# Side-chain replacements in a minibinder for a PfkB domain protein

The target is a bacterial carbohydrate kinase PfkB domain-containing protein.

Target sequence: MRLTRARLEELFEQFRKLKVLVVGDFFLDKYLHLDRRLSETSLETGLEAYQAVAVRPLPGAAGTVAKDIAALGAKALTLSVIGDDGEGYELVRALEGFGVGTSPLIRTPERHTPTYMKPLMRERQTAASTSSTASTSRTAPPPL

Starting binder: NNIIITTIPLPFTPPESGVPTHVEVIFIDTYDEDTGEDIREIDIYLKDDDGNVTEEATLISRN

Backbone model:
Amino acid sequence: MRLTRARLEELFEQFRKLKVLVVGDFFLDKYLHLDRRLSETSLETGLEAYQAVAVRPLPGAAGTVAKDIAALGAKALTLSVIGDDGEGYELVRALEGFGVGTSPLIRTPERHTPTYMKPLMRERQTAASTSSTASTSRTAPPPL
Amino acid sequence: NNIIITTIPLPFTPPESGVPTHVEVIFIDTYDEDTGEDIREIDIYLKDDDGNVTEEATLISRN
């Protein structure tokens, strides 16, 4: 049965009353948008060097759960241990950008913030691009 | 695209068949490379204790 608008609004009011502590592994997923037209060949190696036209840092693993809970209007807080590093800073800023509370996060110099780089190549507009060239990211992240 | 499933219990609901006790929310995030926009689909399923879907909705947004 399809939800009525009134029923849906009622459901979201219940979500706004929730306070959820998300416990688990929080990753930094960095999406690199590359453009083949900006590639260069290294004079020393002869290999192509691709340049990023955009970098999108997003929360990964438990962080995606936290940002989605916050998107429903619930108060999402995070409990984990991450690095006291540049990637940890980027992860905290990404979480805060989605309205996720980061005050319970523990930052330590004794570990590195888990970080995944996800390059995405922009295609020339001479033929239709297919999502299959970018769809390898459908693999679910490891369980928390 | 990125697919995340989140389960949220509904407080103060009776545990009867055909009465929803929790919500399953499915987030499907797609990046549109042509426009640079994020596309978010949210599928909402109300489920009873037996896992039967009693009610559903789909929301789509572009940013």

Nothing here is measured in a laboratory: every structure and every outcome is a computational prediction.

## 1. I4H and I5E

Both replacements fall in the binder's first strand, where I4 rests on the target's helical T64 and I5 has no lasting contact. Predicted binding is better than that of the starting design, so this variant becomes the template, the best design so far and the basis for further changes.

H4 retains the T64 contact and adds packing and a hydrogen bond with target D68, while E5 stays unengaged. A polar ring plausibly suits this polar surface, though neither replacement is tested alone.

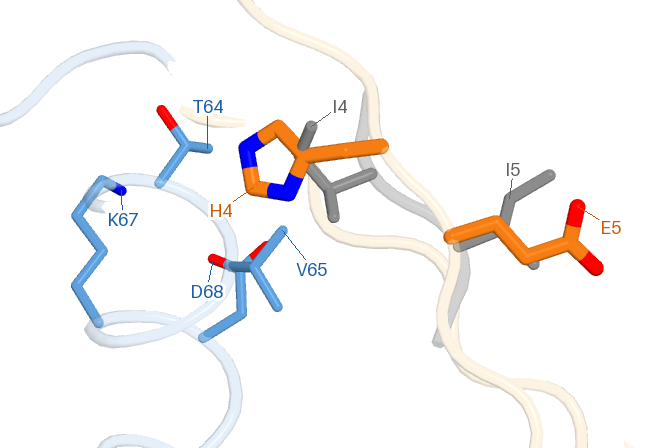
I4H and I5E near target T64, K67 and D68, with old side chains gray, new ones orange and target residues blue. Here and below, any dashes link polar atoms that lie close in one sampled model; the text goes by what most predictions agree on, which may be fewer bonds.

## 2. D32M and E55F

Binder D32, in the second strand, has no steady partner. E55, in the fourth, lies against target L3 and R7 and forms a salt bridge with the arginine. The variant's predicted affinity is far below the template's.

No reliable pose emerges. Phenylalanine cannot form that salt bridge, which may account for some of the loss.

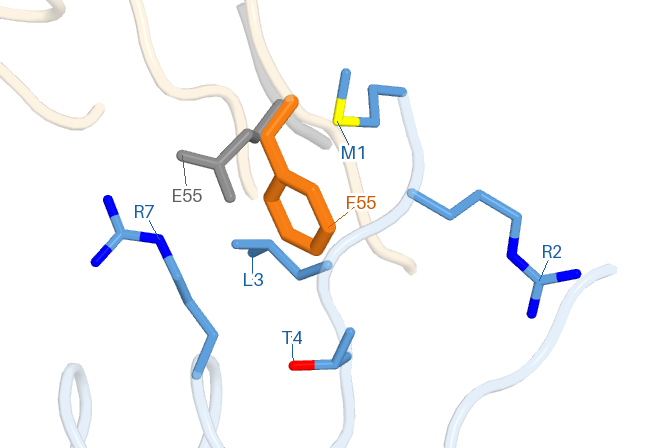
E55F laid onto the earlier pose, near target L3 and R7.

## 3. D34W and I44M

The binder's loop residue D34 forms salt bridges with target R122 and R124, and I44, in the third strand, rests on target F12. Per the model, binding moves neither up nor down, and the template stays.

In a shifted pose, W34 only grazes the target around R122, while M44 touches both L11 and F12. Either the salt bridges are dispensable or other changes, such as methionine's wider hydrophobic contact, offset their loss.

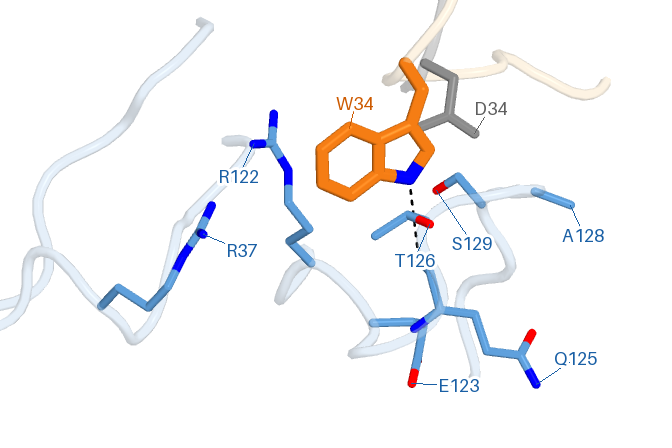
D34W near target R122, E123, Q125 and T126.

## 4. Y31D and I44Q

Binder Y31, in the second strand, lies against the target's strand residues H33 and R56, while I44 covers target F12. Should the binder carry both replacements, its affinity is expected to fall sharply.

The model cannot place this variant with confidence. Removing an aromatic ring and presenting a polar amide to phenylalanine could each cost nonpolar contact.

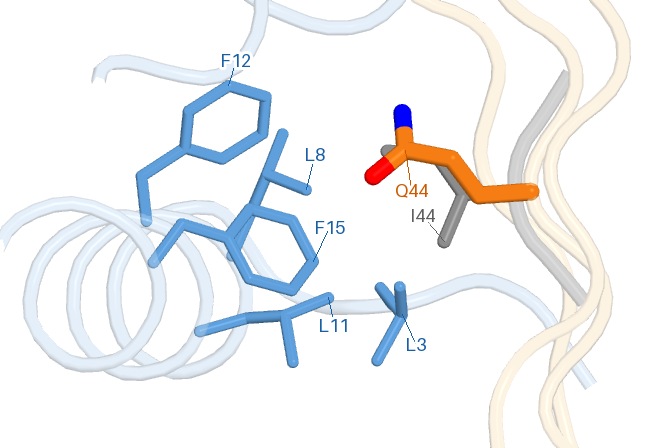
I44Q laid onto the earlier pose, near target L3, L11 and F12.

## 5. Y31D and S61V

The binder again gives up the tyrosine that meets target H33 and R56, now along with S61, a fourth-strand residue without a steady contact. If you make these replacements, predicted binding goes down.

The pose is again uncertain. Two losses sharing Y31D suggest that a short carboxylate is a poor substitute for a broad ring here, even with an arginine nearby.

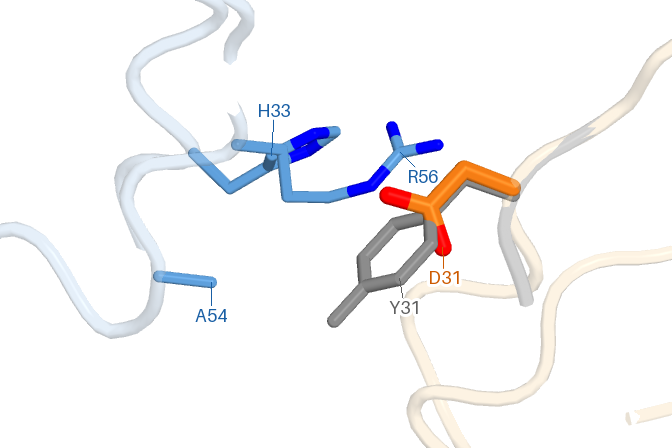
Y31D laid onto the earlier pose, near target H33 and R56.

## 6. E33R and E41D

The binder's loop residue E33 hydrogen-bonds to target H33 and both packs and pairs its charge with R122. E41, in the third strand, has no regular partner. With these replacements, the complex is predicted to form less readily.

No dependable pose is available to explain this. The lost salt bridge may matter in this template, but aspartate, which favors strands poorly, could also unsettle the binder.

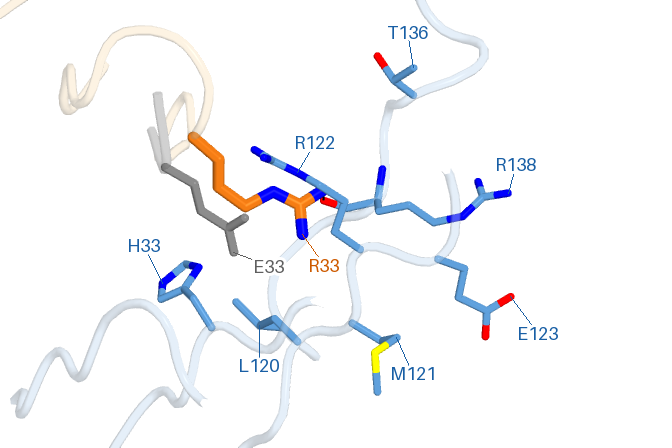
E33R near target H33, R122 and E123.

## 7. V25E and L59A

Binder V25, in the second strand, touches target L72, and L59, in the fourth, touches target L8 and F12. Predicted binding after these replacements is much worse than the template's.

The binder's placement becomes uncertain. Both changes probably undermine hydrophobic contact with the target's helices, one by introducing charge and the other by removing bulk.

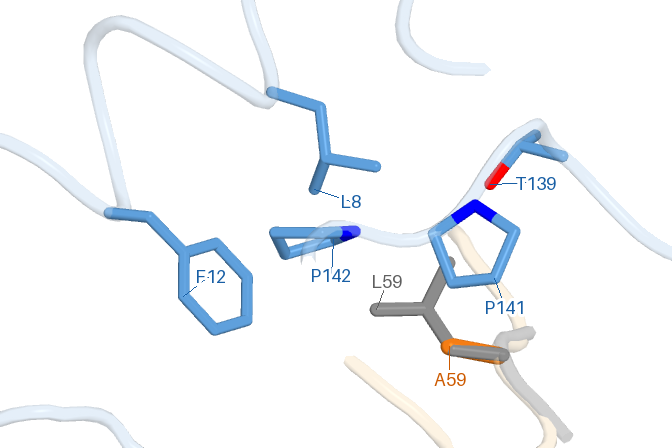
L59A laid onto the earlier pose, near target L8 and F12.

## 8. I8M and I44V

Binder I8, in the first strand, sits against target F15 and L18, and I44 against target F12. The variant's computed affinity is lower than the template's.

The model settles on no trustworthy pose. Both new residues remain hydrophobic, so shape may be responsible: methionine lacks isoleucine's branch, and valine has less reach.

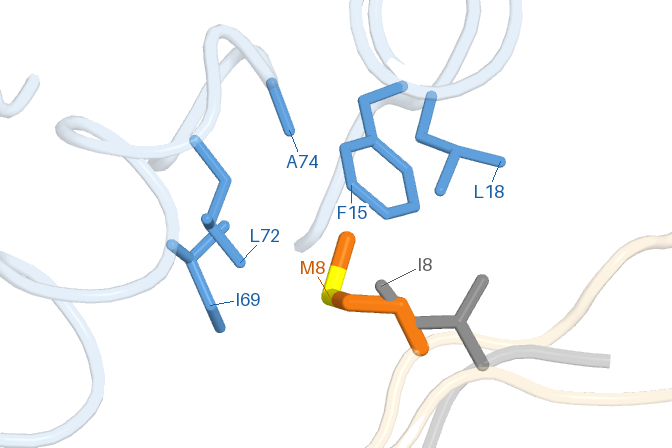
I8M near target F15, L18, I69 and L72.

## 9. E56D and A57Y

In the binder's fourth strand, E56 makes backbone hydrogen bonds with target M1 and L3, and A57 rests against L3. Per the model, binding moves steeply downward.

There is no credible pose to inspect. Aspartate might distort the backbone pairing, or tyrosine might be too large for alanine's place.

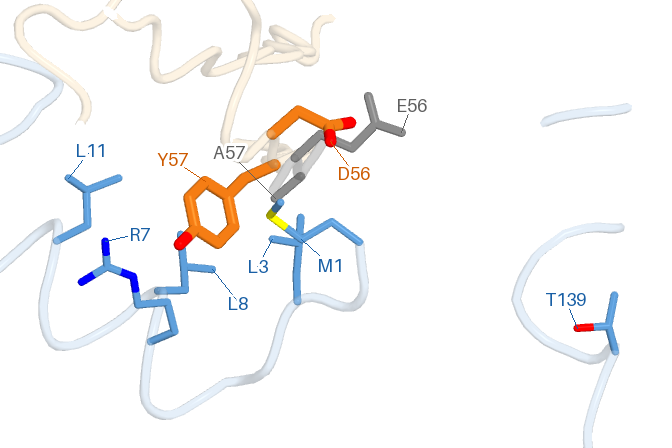
E56D and A57Y near target M1, L3, R7 and L8.

## 10. R40D and T54W

Binder R40, in the third strand, forms a salt bridge with target D68 but also lies near the positive K67. T54, in the fourth, just brushes target M1. Should the binder carry these replacements, its predicted affinity falls a long way.

Without a reliable pose, the cause stays open. Aspartate may fit the strand badly, or tryptophan may crowd the target's N-terminus.

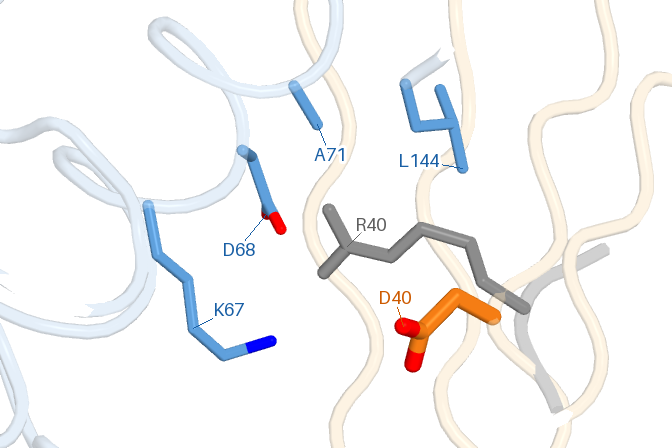
R40D laid onto the earlier pose, near target K67 and D68.

## 11. P20E and Y31W

The binder's loop residue P20 grazes target R7, and Y31 lies against target H33 and R56. If you make these replacements, predicted binding goes up greatly, and the variant becomes the template.

E20 has no steady contact, while W31 meets target H33 and L120. The pose shifts: binder H4 and T6 gain hydrogen bonds to target K67 and D68, respectively, and binder I8 leaves target F15. The larger ring probably suits the leucine-containing patch, though removing a proline could also help the binder resettle.

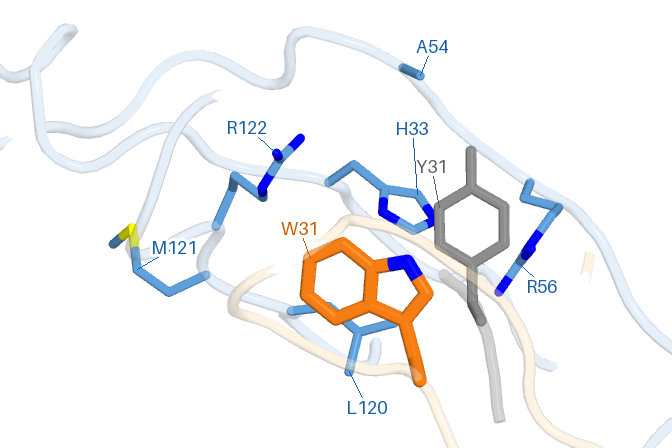
Y31W near target H33, R56, L120 and R122.

## 12. P14H and R40E

The binder's loop residue P14 makes marginal contact with target R7, while R40 still pairs with target D68 beside K67. The variant's complex is predicted to form about as readily, and the template is retained.

H14 remains marginal, and E40 finds no steady partner. The D68 salt bridge thus appears dispensable here, suggesting that charge reversal alone does not explain variant 10.

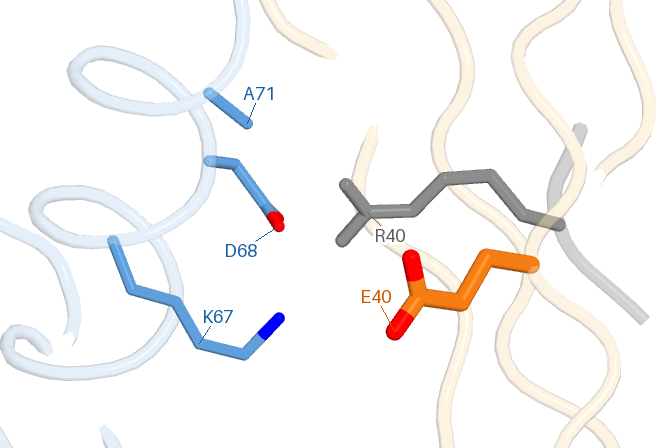
R40E near target K67, D68 and A71.

## 13. H4N and T54N

Binder H4 rests on target T64 and hydrogen-bonds to K67, while T54 lightly touches target M1. Predicted binding after these replacements is worse than the template's.

N4 only skims T64 and loses the hydrogen bond, although N54 gains a backbone bond with M1. Binder P11 and F12 also lose target contacts. Asparagine at position 4 may be too small to pack and bond as histidine does.

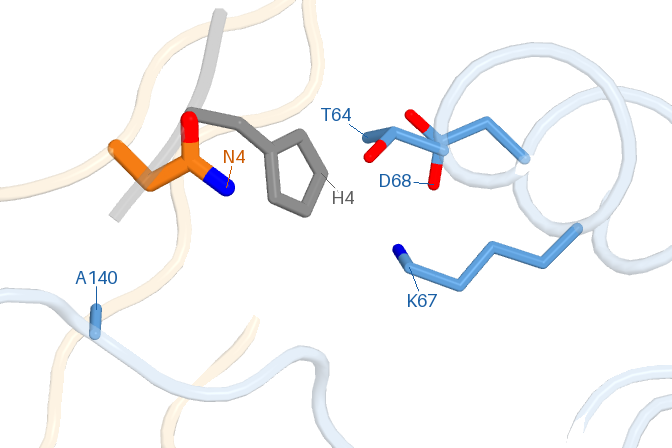
H4N near target T64, K67 and D68.

## 14. T13I and E33R

Both replacements lie in binder loops. T13 has a backbone hydrogen bond to target Q14. E33 now pairs backbone to backbone with target E123 and packs against it, bringing two negative charges together. The variant's predicted affinity is higher, and it becomes the template.

I13 and R33 preserve those bonds, and R33 keeps the packing without the repulsion. That relief is a plausible reason, though T13I may contribute. E33R accompanied a loss in variant 6, but with another partner replacement and while E33 still paired with target R122.

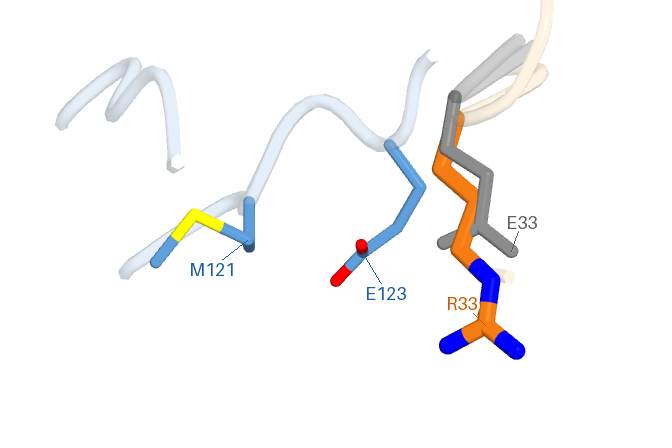
E33R near target M121 and E123.

## 15. P15G and R33L

In the binder's loops, P15 rests on target E10, and R33 packs and bonds with target E123. Per the model, binding moves far downward.

The pose shifts, with L33 lying against target H33, L120 and R122 and G15 scarcely reaching E10. Binder F12 loses contact with target R7 and E10, and binder E16 loses its R7 salt bridge. Glycine may loosen this loop, and leucine's new packing may not repay the lost E123 bond.

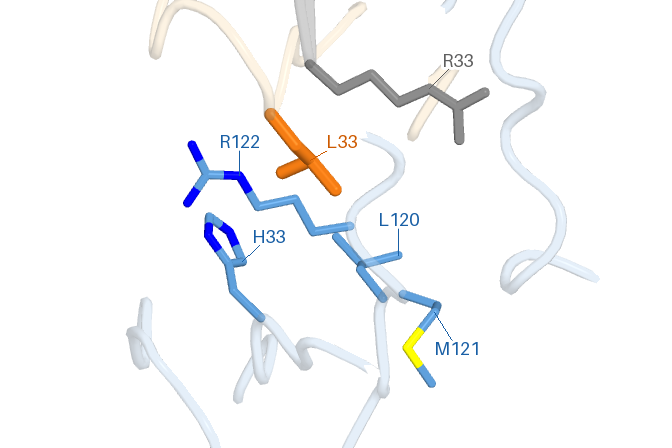
R33L near target H33, L120 and R122, with the old binder laid onto the new pose.

## 16. I44V and E55R

Binder I44 touches target L3 and F12, while E55 lies against target M1 and L3 and forms a salt bridge with R7. Should the binder carry these replacements, its affinity is expected to drop steeply.

In the shifted pose, V44 only grazes target L11, R55 has no steady partner, and binder E56 loses its backbone bond to M1. Valine is probably too short, and arginine may be repelled by R7.

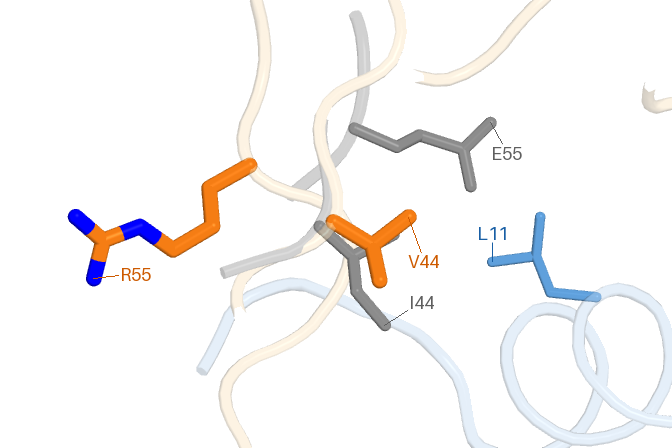
I44V and E55R near target L11, with the old binder laid onto the new pose.

## What the target asks of a binder

Variant 14 is the best overall, carrying I4H, I5E, T13I, P20E, Y31W and E33R. Its interface is modelled with confidence, and its predicted binding is far better than the starting design's.

Final binder: NNIHETTIPLPFIPPESGVETHVEVIFIDTWDRDTGEDIREIDIYLKDDDGNVTEEATLISRN

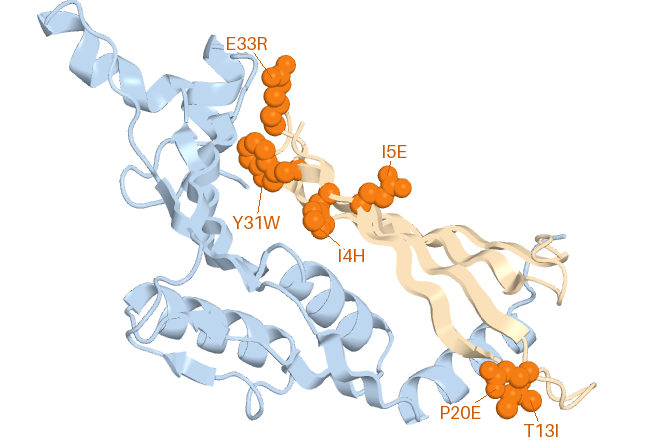
The final complex, with the target pale blue, the binder pale orange and side chains that differ from the start as orange spheres.

Because replacements come in pairs, individual preferences remain inferences. The predictions favor hydrophobic cover for the target's helices, supplied by binder I8, L10, F12, V23, V25, F27 and I44. Position 44 seems to need nonpolar reach: methionine appears tolerated, whereas valine and glutamine accompany losses.

Around that core, the predictions favor histidine at binder position 4 beside target T64, and a large aromatic at 31 against target H33 and L120. They also favor arginine at 33 beside target E123, proline at 15 against target E10, and glutamate at 55 opposite target R7, with E56 and a small A57 alongside the target's N-terminus. The salt bridges from binder positions 34 and 40 appear less important.

The changes to avoid, by these predictions, are those that shrink or charge the hydrophobic contacts, remove the ring at binder position 31, or disturb the charge pairing and backbone bonds along the target's first few residues.